A methionine sits on one helix of this bacterial DUF4145 domain-containing protein, in a hydrophobic patch bordered by charged side chains and loops. That surface is the site for a 79-residue minibinder. The structures and binding effects described here are a prediction model's presumably sensible estimates, and none has been measured.

Target sequence: MTPFETILNGIESASAHENAVIGAIAMLGWGERILENWNGARGEKPTKSKREGFRLLALHRQGAKGDPSFNACRETCRELVYHHNLILDEPTHVASLERLRMAKMVAKHLCLFVQGKIEEDRLGDFCCSSRPVRTHTRKEDR

Starting binder: MSKSKLSYQFSPDATREERYNNLADFAWVAAKDESPNIPEENYDEFMEDFDAYFDENIDDLAGFELAFEFIDLMLEKYA

Predicted complex (target, then binder):
Amino acid sequence: MTPFETILNGIESASAHENAVIGAIAMLGWGERILENWNGARGEKPTKSKREGFRLLALHRQGAKGDPSFNACRETCRELVYHHNLILDEPTHVASLERLRMAKMVAKHLCLFVQGKIEEDRLGDFCCSSRPVRTHTRKEDR
Amino acid sequence: MSKSKLSYQFSPDATREERYNNLADFAWVAAKDESPNIPEENYDEFMEDFDAYFDENIDDLAGFELAFEFIDLMLEKYA
Repeated sequence: MTPFETILNGIESASAHENAVIGAIAMLGWGERILENWNGARGEKPTKSKREGFRLLALHRQGAKGDPSFNACRETCRELVYHHNLILDEPTHVASLERLRMAKMVAKHLCLFVQGKIEEDRLGDFCCSSRPVRTHTRKEDR
Repeated sequence: MSKSKLSYQFSPDATREERYNNLADFAWVAAKDESPNIPEENYDEFMEDFDAYFDENIDDLAGFELAFEFIDLMLEKYA
């Protein structure tokens, strides 16, 4: 298991200054480390399988099978893959640095979500949750 | 590497509520992380702004594109 602090530092230090492709590969790798931590925290051996060609999506599926509430980050995982593929398909695109910035935002959100989810499960819901969970109730429904 | 899998959409099964919840949580967390100038006490105002932006744009903007555009607006608002 890779400590979350190491993962967050890796995400923050991934540099577009050298190569957006290297950064994109790094973001996908960090995503896999995040989901390995989730599956490991549940006592499961992280899968080496791929889903839709990506280990990240297989790791997410493995985690969600054990706890359906983990589906909440399904689209975040898919968005990380999307940006990775977009950068790799067009490595010299003028927007490559902005695409990497977006990939970093998505990877960091995934990390914070999973970290908070693990902390929630260990502490239960009786504590004031430290998770970044929205409590806002929409007005338009009334 | 792999063949491009271009998608500007959530999973085909995603409901409007699921799209909202995913994008709303992402928008707040990512905006706060990108700019520490956004005060925690502004959460309700931020979310009211997000709710309006989501309702106006979700039919025209795919997936996380909506959130990325909203975040950039909020980073400027709270600069």

At the start, the methionine, target M105, is covered by F26 on binder helix 1 and by F68 and I71 on helix 3. Binder D33, E34 and D72 form salt bridges with nearby basic residues, while helix 2 meets the target loop carrying H136 and R138. All mutations are in the binder.

## Design 1: N22L

N22L scores far above the starting binder and becomes the current lead. Both side chains pack against target E75 from helix 1, but new contacts appear elsewhere: binder L6 meets target V81, binder A30 meets target M105, and binder E34 forms a salt bridge with target K104. Leucine favors a helix more than asparagine does and is easier to bury, which may seat helix 1 better.

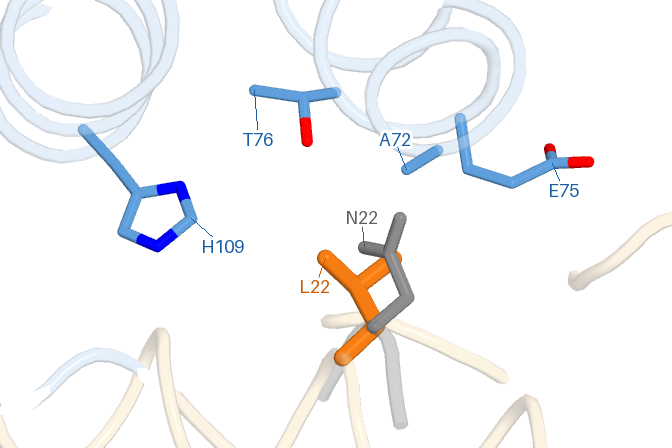
N22L beside target A72, E75, T76 and H109, with the old side chain gray, the new one orange and target residues blue. In every panel, a dashed line is a polar contact in that particular model; only those that persist from model to model count as bonds in the text.

## Design 2: S7G, P39T and L75E

Together, S7G, P39T and L75E are predicted to be advantageous, and all are carried forward in the current lead. On helix 3, a leucine that only grazes target R101 becomes a glutamate that forms a salt bridge with it. In the binder's loops, G7 now brushes target Y82, while position 39 still has no steady partner. The gain cannot be assigned to any one mutation.

The pose shifts, with binder L6 leaving target V81 and binder Y8 gaining a hydrogen bond to target E75. In this lead, binder S11 bonds to the backbone of target S69, and binder A14, E18 and L22 gather around target F70.

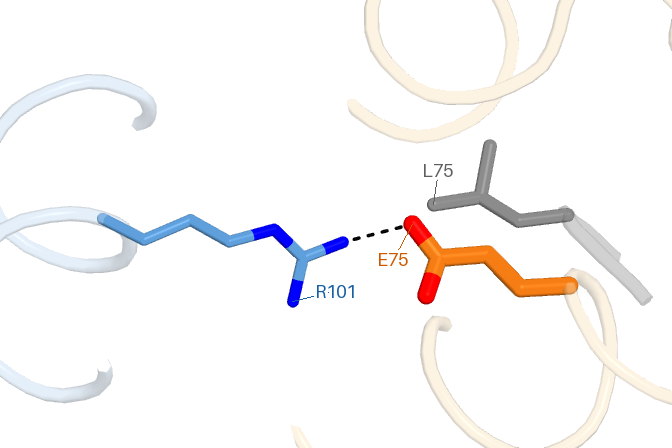
L75E beside target R101.

## Design 3: E18K, F26L and A30R

Combining E18K, F26L and A30R is predicted to be severely damaging. In the lead, these helix 1 positions all face the target: E18 rests on its F70, F26 on its M105, V106 and H109, and A30 on its M105. The variant cannot be placed reliably, so its contacts are unknown. A charge reversal, a lost aromatic ring and a bulky cation on a hydrophobic patch are all plausible causes.

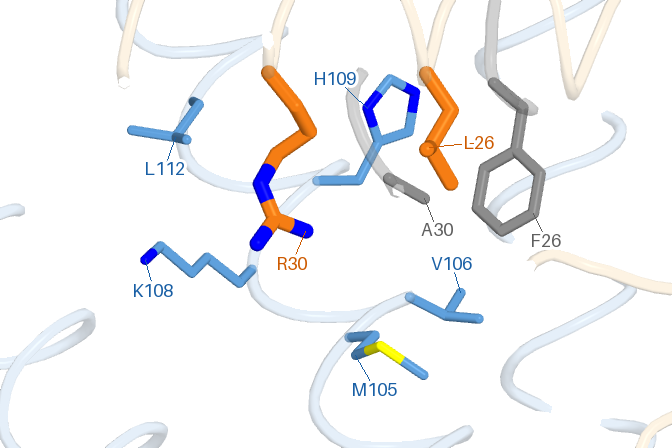
F26L and A30R with target M105, V106, K108, H109 and L112.

## Design 4: E18G

E18G alone scores below the current lead. Glycine gives up the packing against target F70, the binder moves, and its hydrogen bond to target S69 and the salt bridge from binder D72 to target R101 disappear. The glutamate's carbon chain probably helps cover the aromatic ring, and glycine may also loosen helix 1.

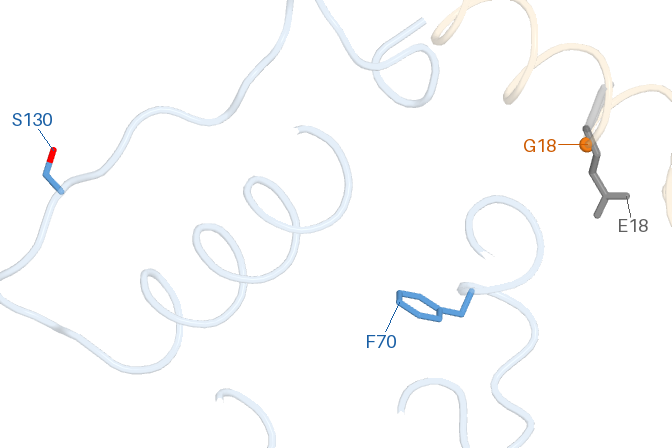
E18G near target F70 and S130.

## Design 5: R19A

R19A is predicted to be tolerated, with no clear gain, and is not kept. Neither residue has a steady target contact from this helix 1 position. Binder F10 gains packing on target F70 while binder D72 loses its salt bridge to target R101, suggesting that this bridge is dispensable or easily compensated.

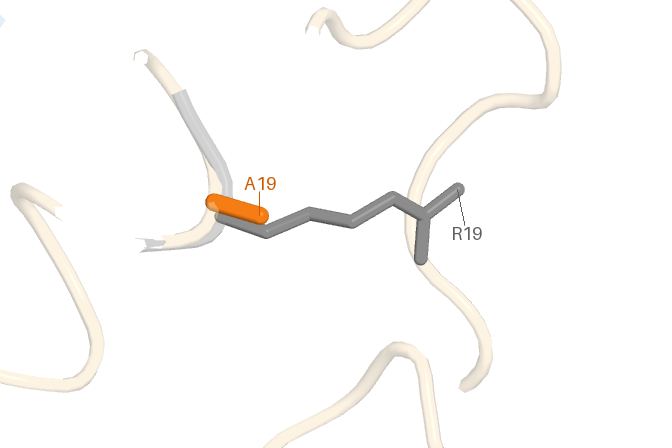
R19A, with no target residue close enough to be drawn.

## Design 6: D55N

With D55N, the binder scores below the current lead. The helix 2 aspartate forms a salt bridge with target R138, whereas asparagine finds no lasting partner. The pose changes, and binder S11, A14 and E18 lose their contacts with target S69 and F70. Since the two side chains are nearly the same size, the missing charge is the likely cause.

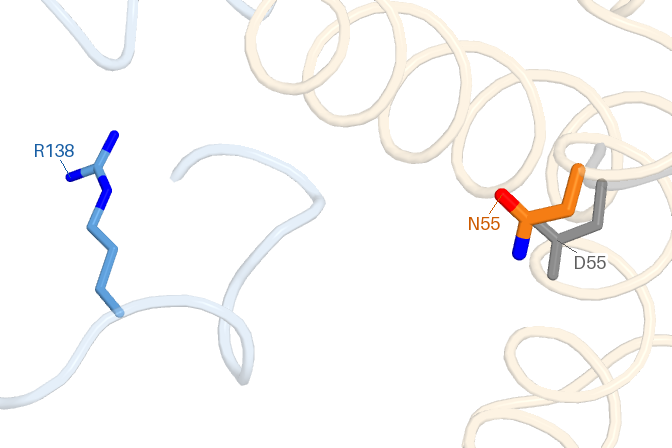
D55N beside target R138.

## Design 7: D55I

D55I is also predicted to be damaging. The salt bridge to target R138 goes again, and the shifted binder loses the same contacts at target S69 and F70. Neither a polar amide nor a hydrophobic side chain replaces the aspartate, which strengthens the case for a negative charge here.

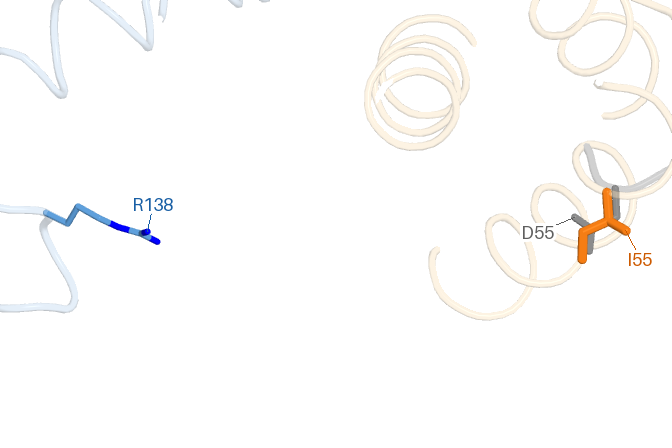
D55I beside target R138.

## Design 8: Y20Q

The Y20Q design scores below the current lead. Tyrosine on helix 1 lies against target R138, while glutamine only skims target R134. Binder A24 and M47 gain packing on that same R134, but binder Y8 loses its hydrogen bond to target E75. A broad aromatic face probably supports the R138 side chain better than a flexible amide can.

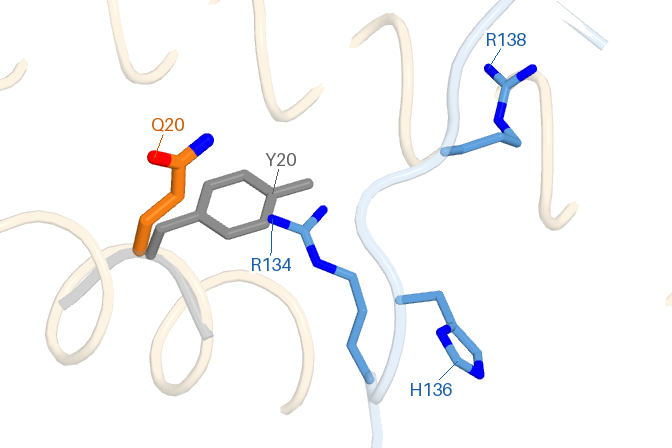
Y20Q with target R134, H136 and R138.

## Design 9: L22N, D25G and E75L

L22N, D25G and E75L together score far below the current lead. Position 22 trades packing on target F70 and A72 for a hydrogen bond to the A72 backbone. G25 keeps only a faint contact with target H109, and binder L75 cannot form the salt bridge with target R101. The pose shifts and contacts from the binder's N-terminal loop are lost. Undoing N22L probably contributes, given design 1, though a glycine within helix 1 could also be costly.

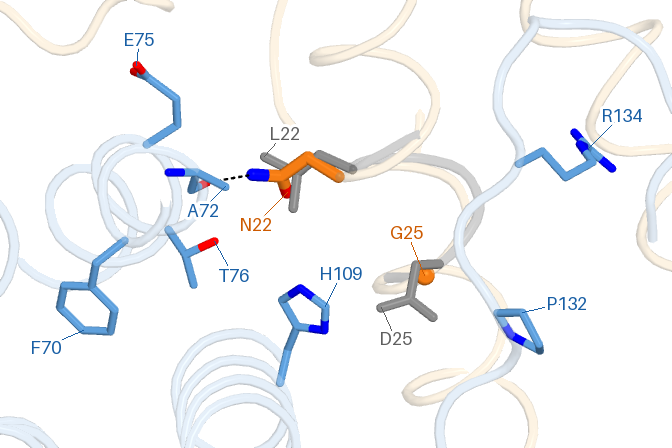
L22N and D25G among target F70, A72, E75, H109 and P132.

## Design 10: L22A, V29T and D51E

The set L22A, V29T and D51E is predicted to be strongly damaging. Binder A22 rests on target E75 instead of F70 and A72, and on helix 2, E51 loses the aspartate's packing against target R138. T29, like valine, lightly touches target H109 and L112. As the binder moves, its S11 switches from target S69 to R74 and E75. Alanine may be too short to stand in for leucine, but its effect is not isolated.

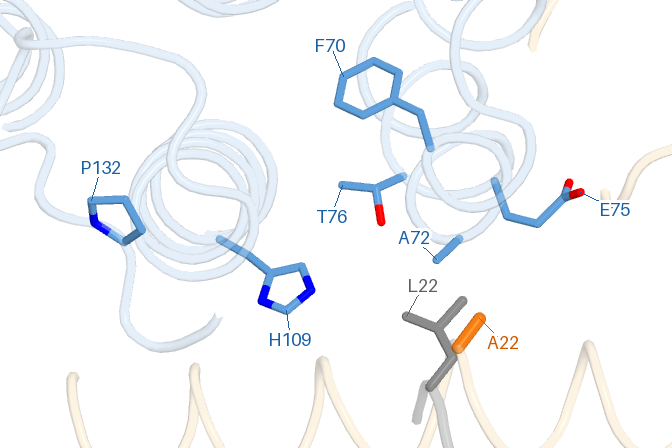
L22A with target F70, A72, E75 and T76.

## Design 11: D25K

D25K scores far below the current lead. The aspartate makes only glancing contact with target H109 and P132, and lysine retains just the first, so direct contacts explain little. The binder repositions, gaining contacts near its N-terminus but losing others at target S69 and F70. A long, positive side chain may fit poorly beside the target's arginine-rich C-terminal loop.

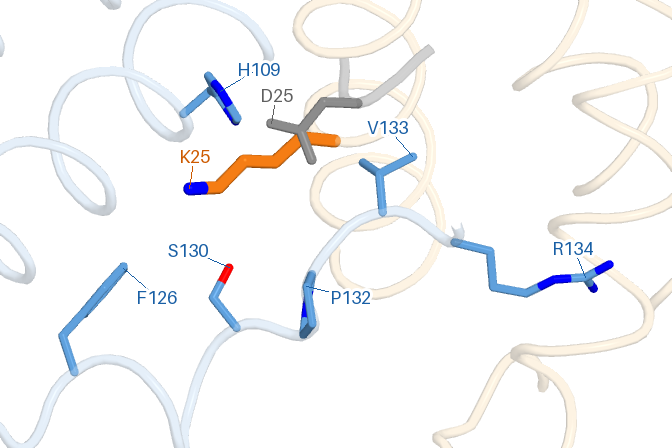
D25K near target H109, S130, P132 and R134.

## Design 12: A14I, D51E and G63P

A14I, D51E and G63P are predicted to be damaging as a group. Binder loop residue 14 moves from target F70 to target E75, and P63 in helix 3 gains a light contact with target E79. Binder E51 keeps the packing on target R138 and adds a salt bridge, but also approaches the like charge of target E140. In the shifted pose, binder Y8 and S11 lose contacts they make in the lead, which may outweigh the new bridge.

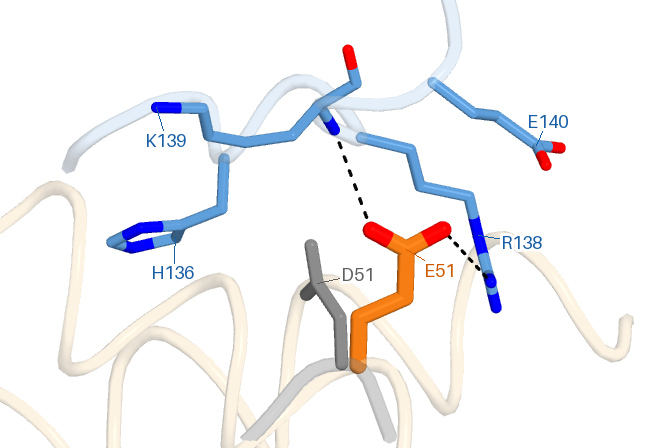
D51E with target H136, R138, K139 and E140.

## Design 13: K3V

With K3V, the design scores below the current lead. Lysine near the N-terminus has no steady partner, whereas valine packs against target Y82 and N85. The binder shifts: its Y8 leaves target E75 and R78 and bonds to Y82, and its S11 releases target S69. The new hydrophobic contact seems to draw the loop out of a better arrangement.

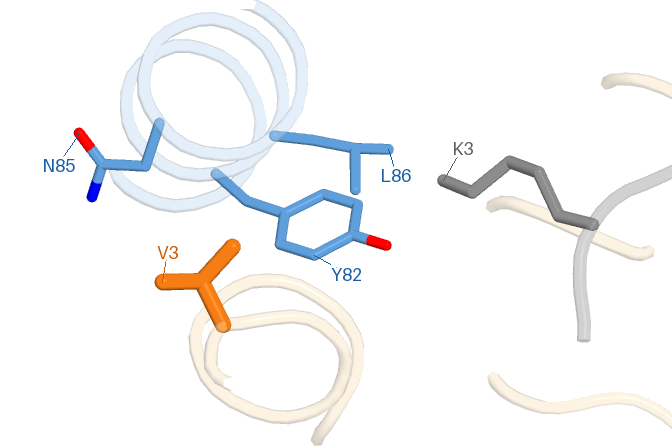
K3V near target Y82, N85 and L86, with the old binder laid onto the new pose.

## Design 14: E75G

E75G scores about level with the current lead, which keeps its glutamate. Glycine removes this helix 3 position's salt bridge to target R101 at no evident cost. The gain in design 2 therefore probably owes little to that bridge, and may instead come from S7G, P39T or removal of the leucine.

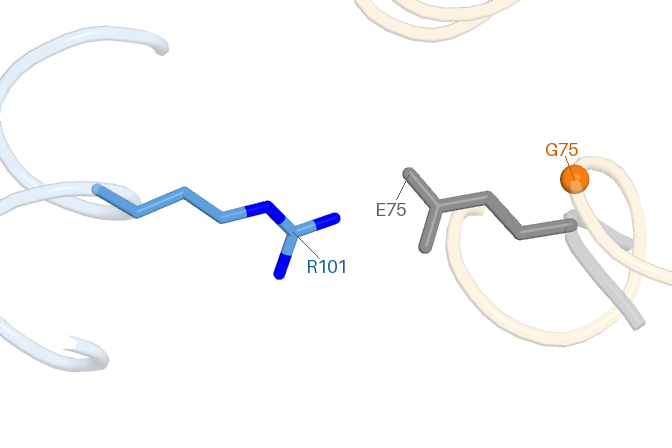
E75G beside target R101.

## Design 15: M1R

M1R is predicted to be highly damaging. The binder's first residue goes from having no stable contact to making a backbone hydrogen bond with target Y82. As with K3V, the pose changes, and binder Y8 and S11 lose their holds on target E75, R78 and S69. A new attachment at the tip may again compete with the rest of the loop, though the contacts do not explain why the penalty is larger.

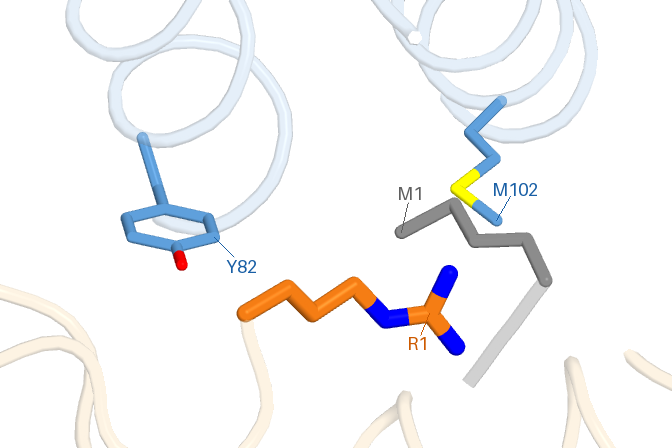
M1R near target Y82 and M102, with the old binder laid onto the new pose.

## Design 16: K3Y, F10Y and F68W

The design carrying K3Y, F10Y and F68W scores far below the current lead, and no dependable pose emerges. In the lead, binder K3 is free, F10 lies against target E75, and F68 nestles among target H83, M102, M105 and V106. Tryptophan may overfill that pocket, but either tyrosine could also disturb the N-terminal loop.

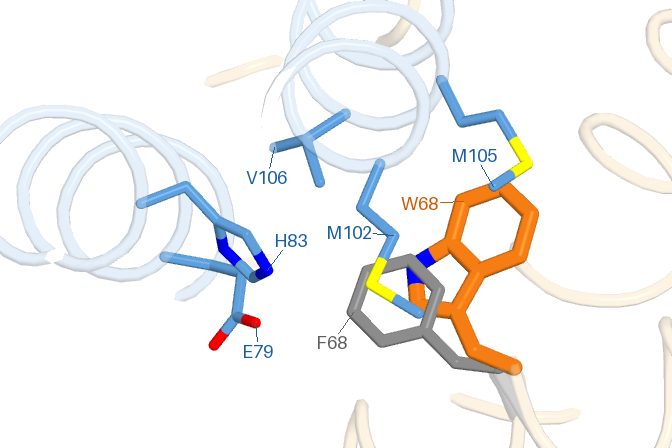
F68W among target E79, H83, M102, M105 and V106, with the variant laid onto the earlier design's pose.

## Design 17: F26M

On its own, F26M is predicted to be severely damaging. Methionine reaches the same target residues as phenylalanine, M105, V106 and H109, yet the binder shifts. Its helix 2 gains contacts with target R131 and H136, while its N-terminal loop loses contacts with target E75, S69 and F70. The rigid, flat ring probably sets the angle of helix 1 in a way that a flexible chain cannot.

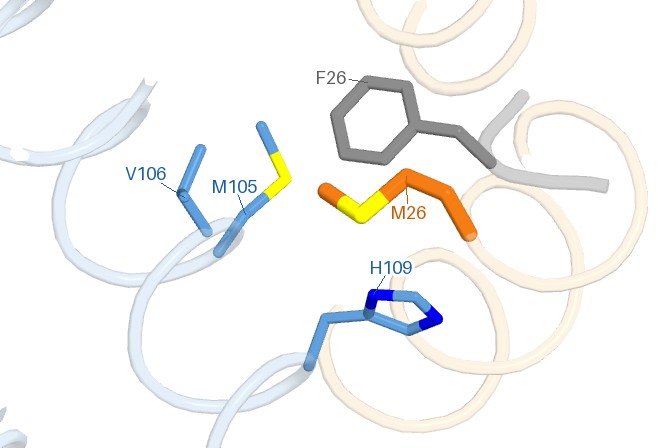
F26M against target M105, V106 and H109.

## Design 18: N21D

N21D is predicted to be tolerated, leaving the current lead in place. Asparagine on helix 1 has no steady target contact, and aspartate adds a salt bridge to target R138. That arginine already pairs with binder D55, which may be why another acid brings no clear benefit.

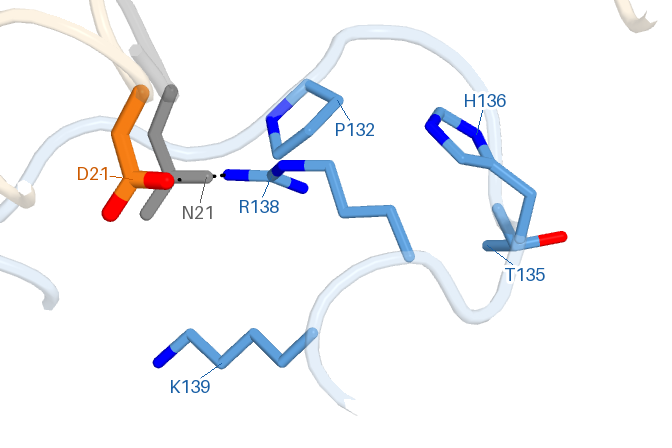
N21D near target P132, T135, H136, R138 and K139.

## The final design

Design 2 is the best overall. It carries S7G, N22L, P39T and L75E, scores far above the start and has a confidently predicted interface.

Final sequence: MSKSKLGYQFSPDATREERYNLLADFAWVAAKDESPNITEENYDEFMEDFDAYFDENIDDLAGFELAFEFIDLMEEKYA

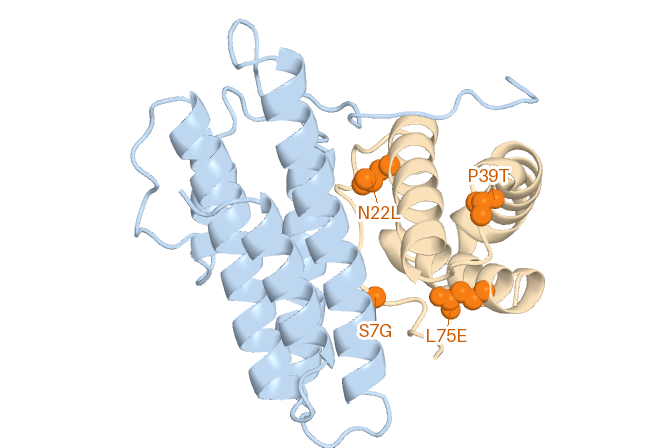
The final complex, with the target pale blue, the binder pale orange and side chains that differ from the start as orange spheres.

## What this target wants

The predictions favor a hydrophobic center, with leucine at binder position 22 against target F70 and A72, and phenylalanine at 26 against target M105, V106 and H109. Single mutations support both choices. Binder F68 and a small residue at 30 complete the cover over target M105, although they are tested only in combinations.

Around that center, target R138 is best served by an aspartate at binder position 55 and a tyrosine at 20, and target F70 by keeping binder E18. Binder D25 is worth retaining despite its light contacts. Salt bridges differ in predicted value: the one from binder position 75 appears optional, and an extra one from 21 adds nothing clear.

The predictions disfavor lysine at 25, glycine at 18, a flexible replacement for F26, and mutations that attach the binder's N-terminal tip to target Y82. Many lower-scoring designs gain contacts while losing the hydrogen bonds from binder Y8 to target E75 or from binder S11 to target S69, so a new contact looks most promising when it leaves those bonds and the packing around target F70 intact.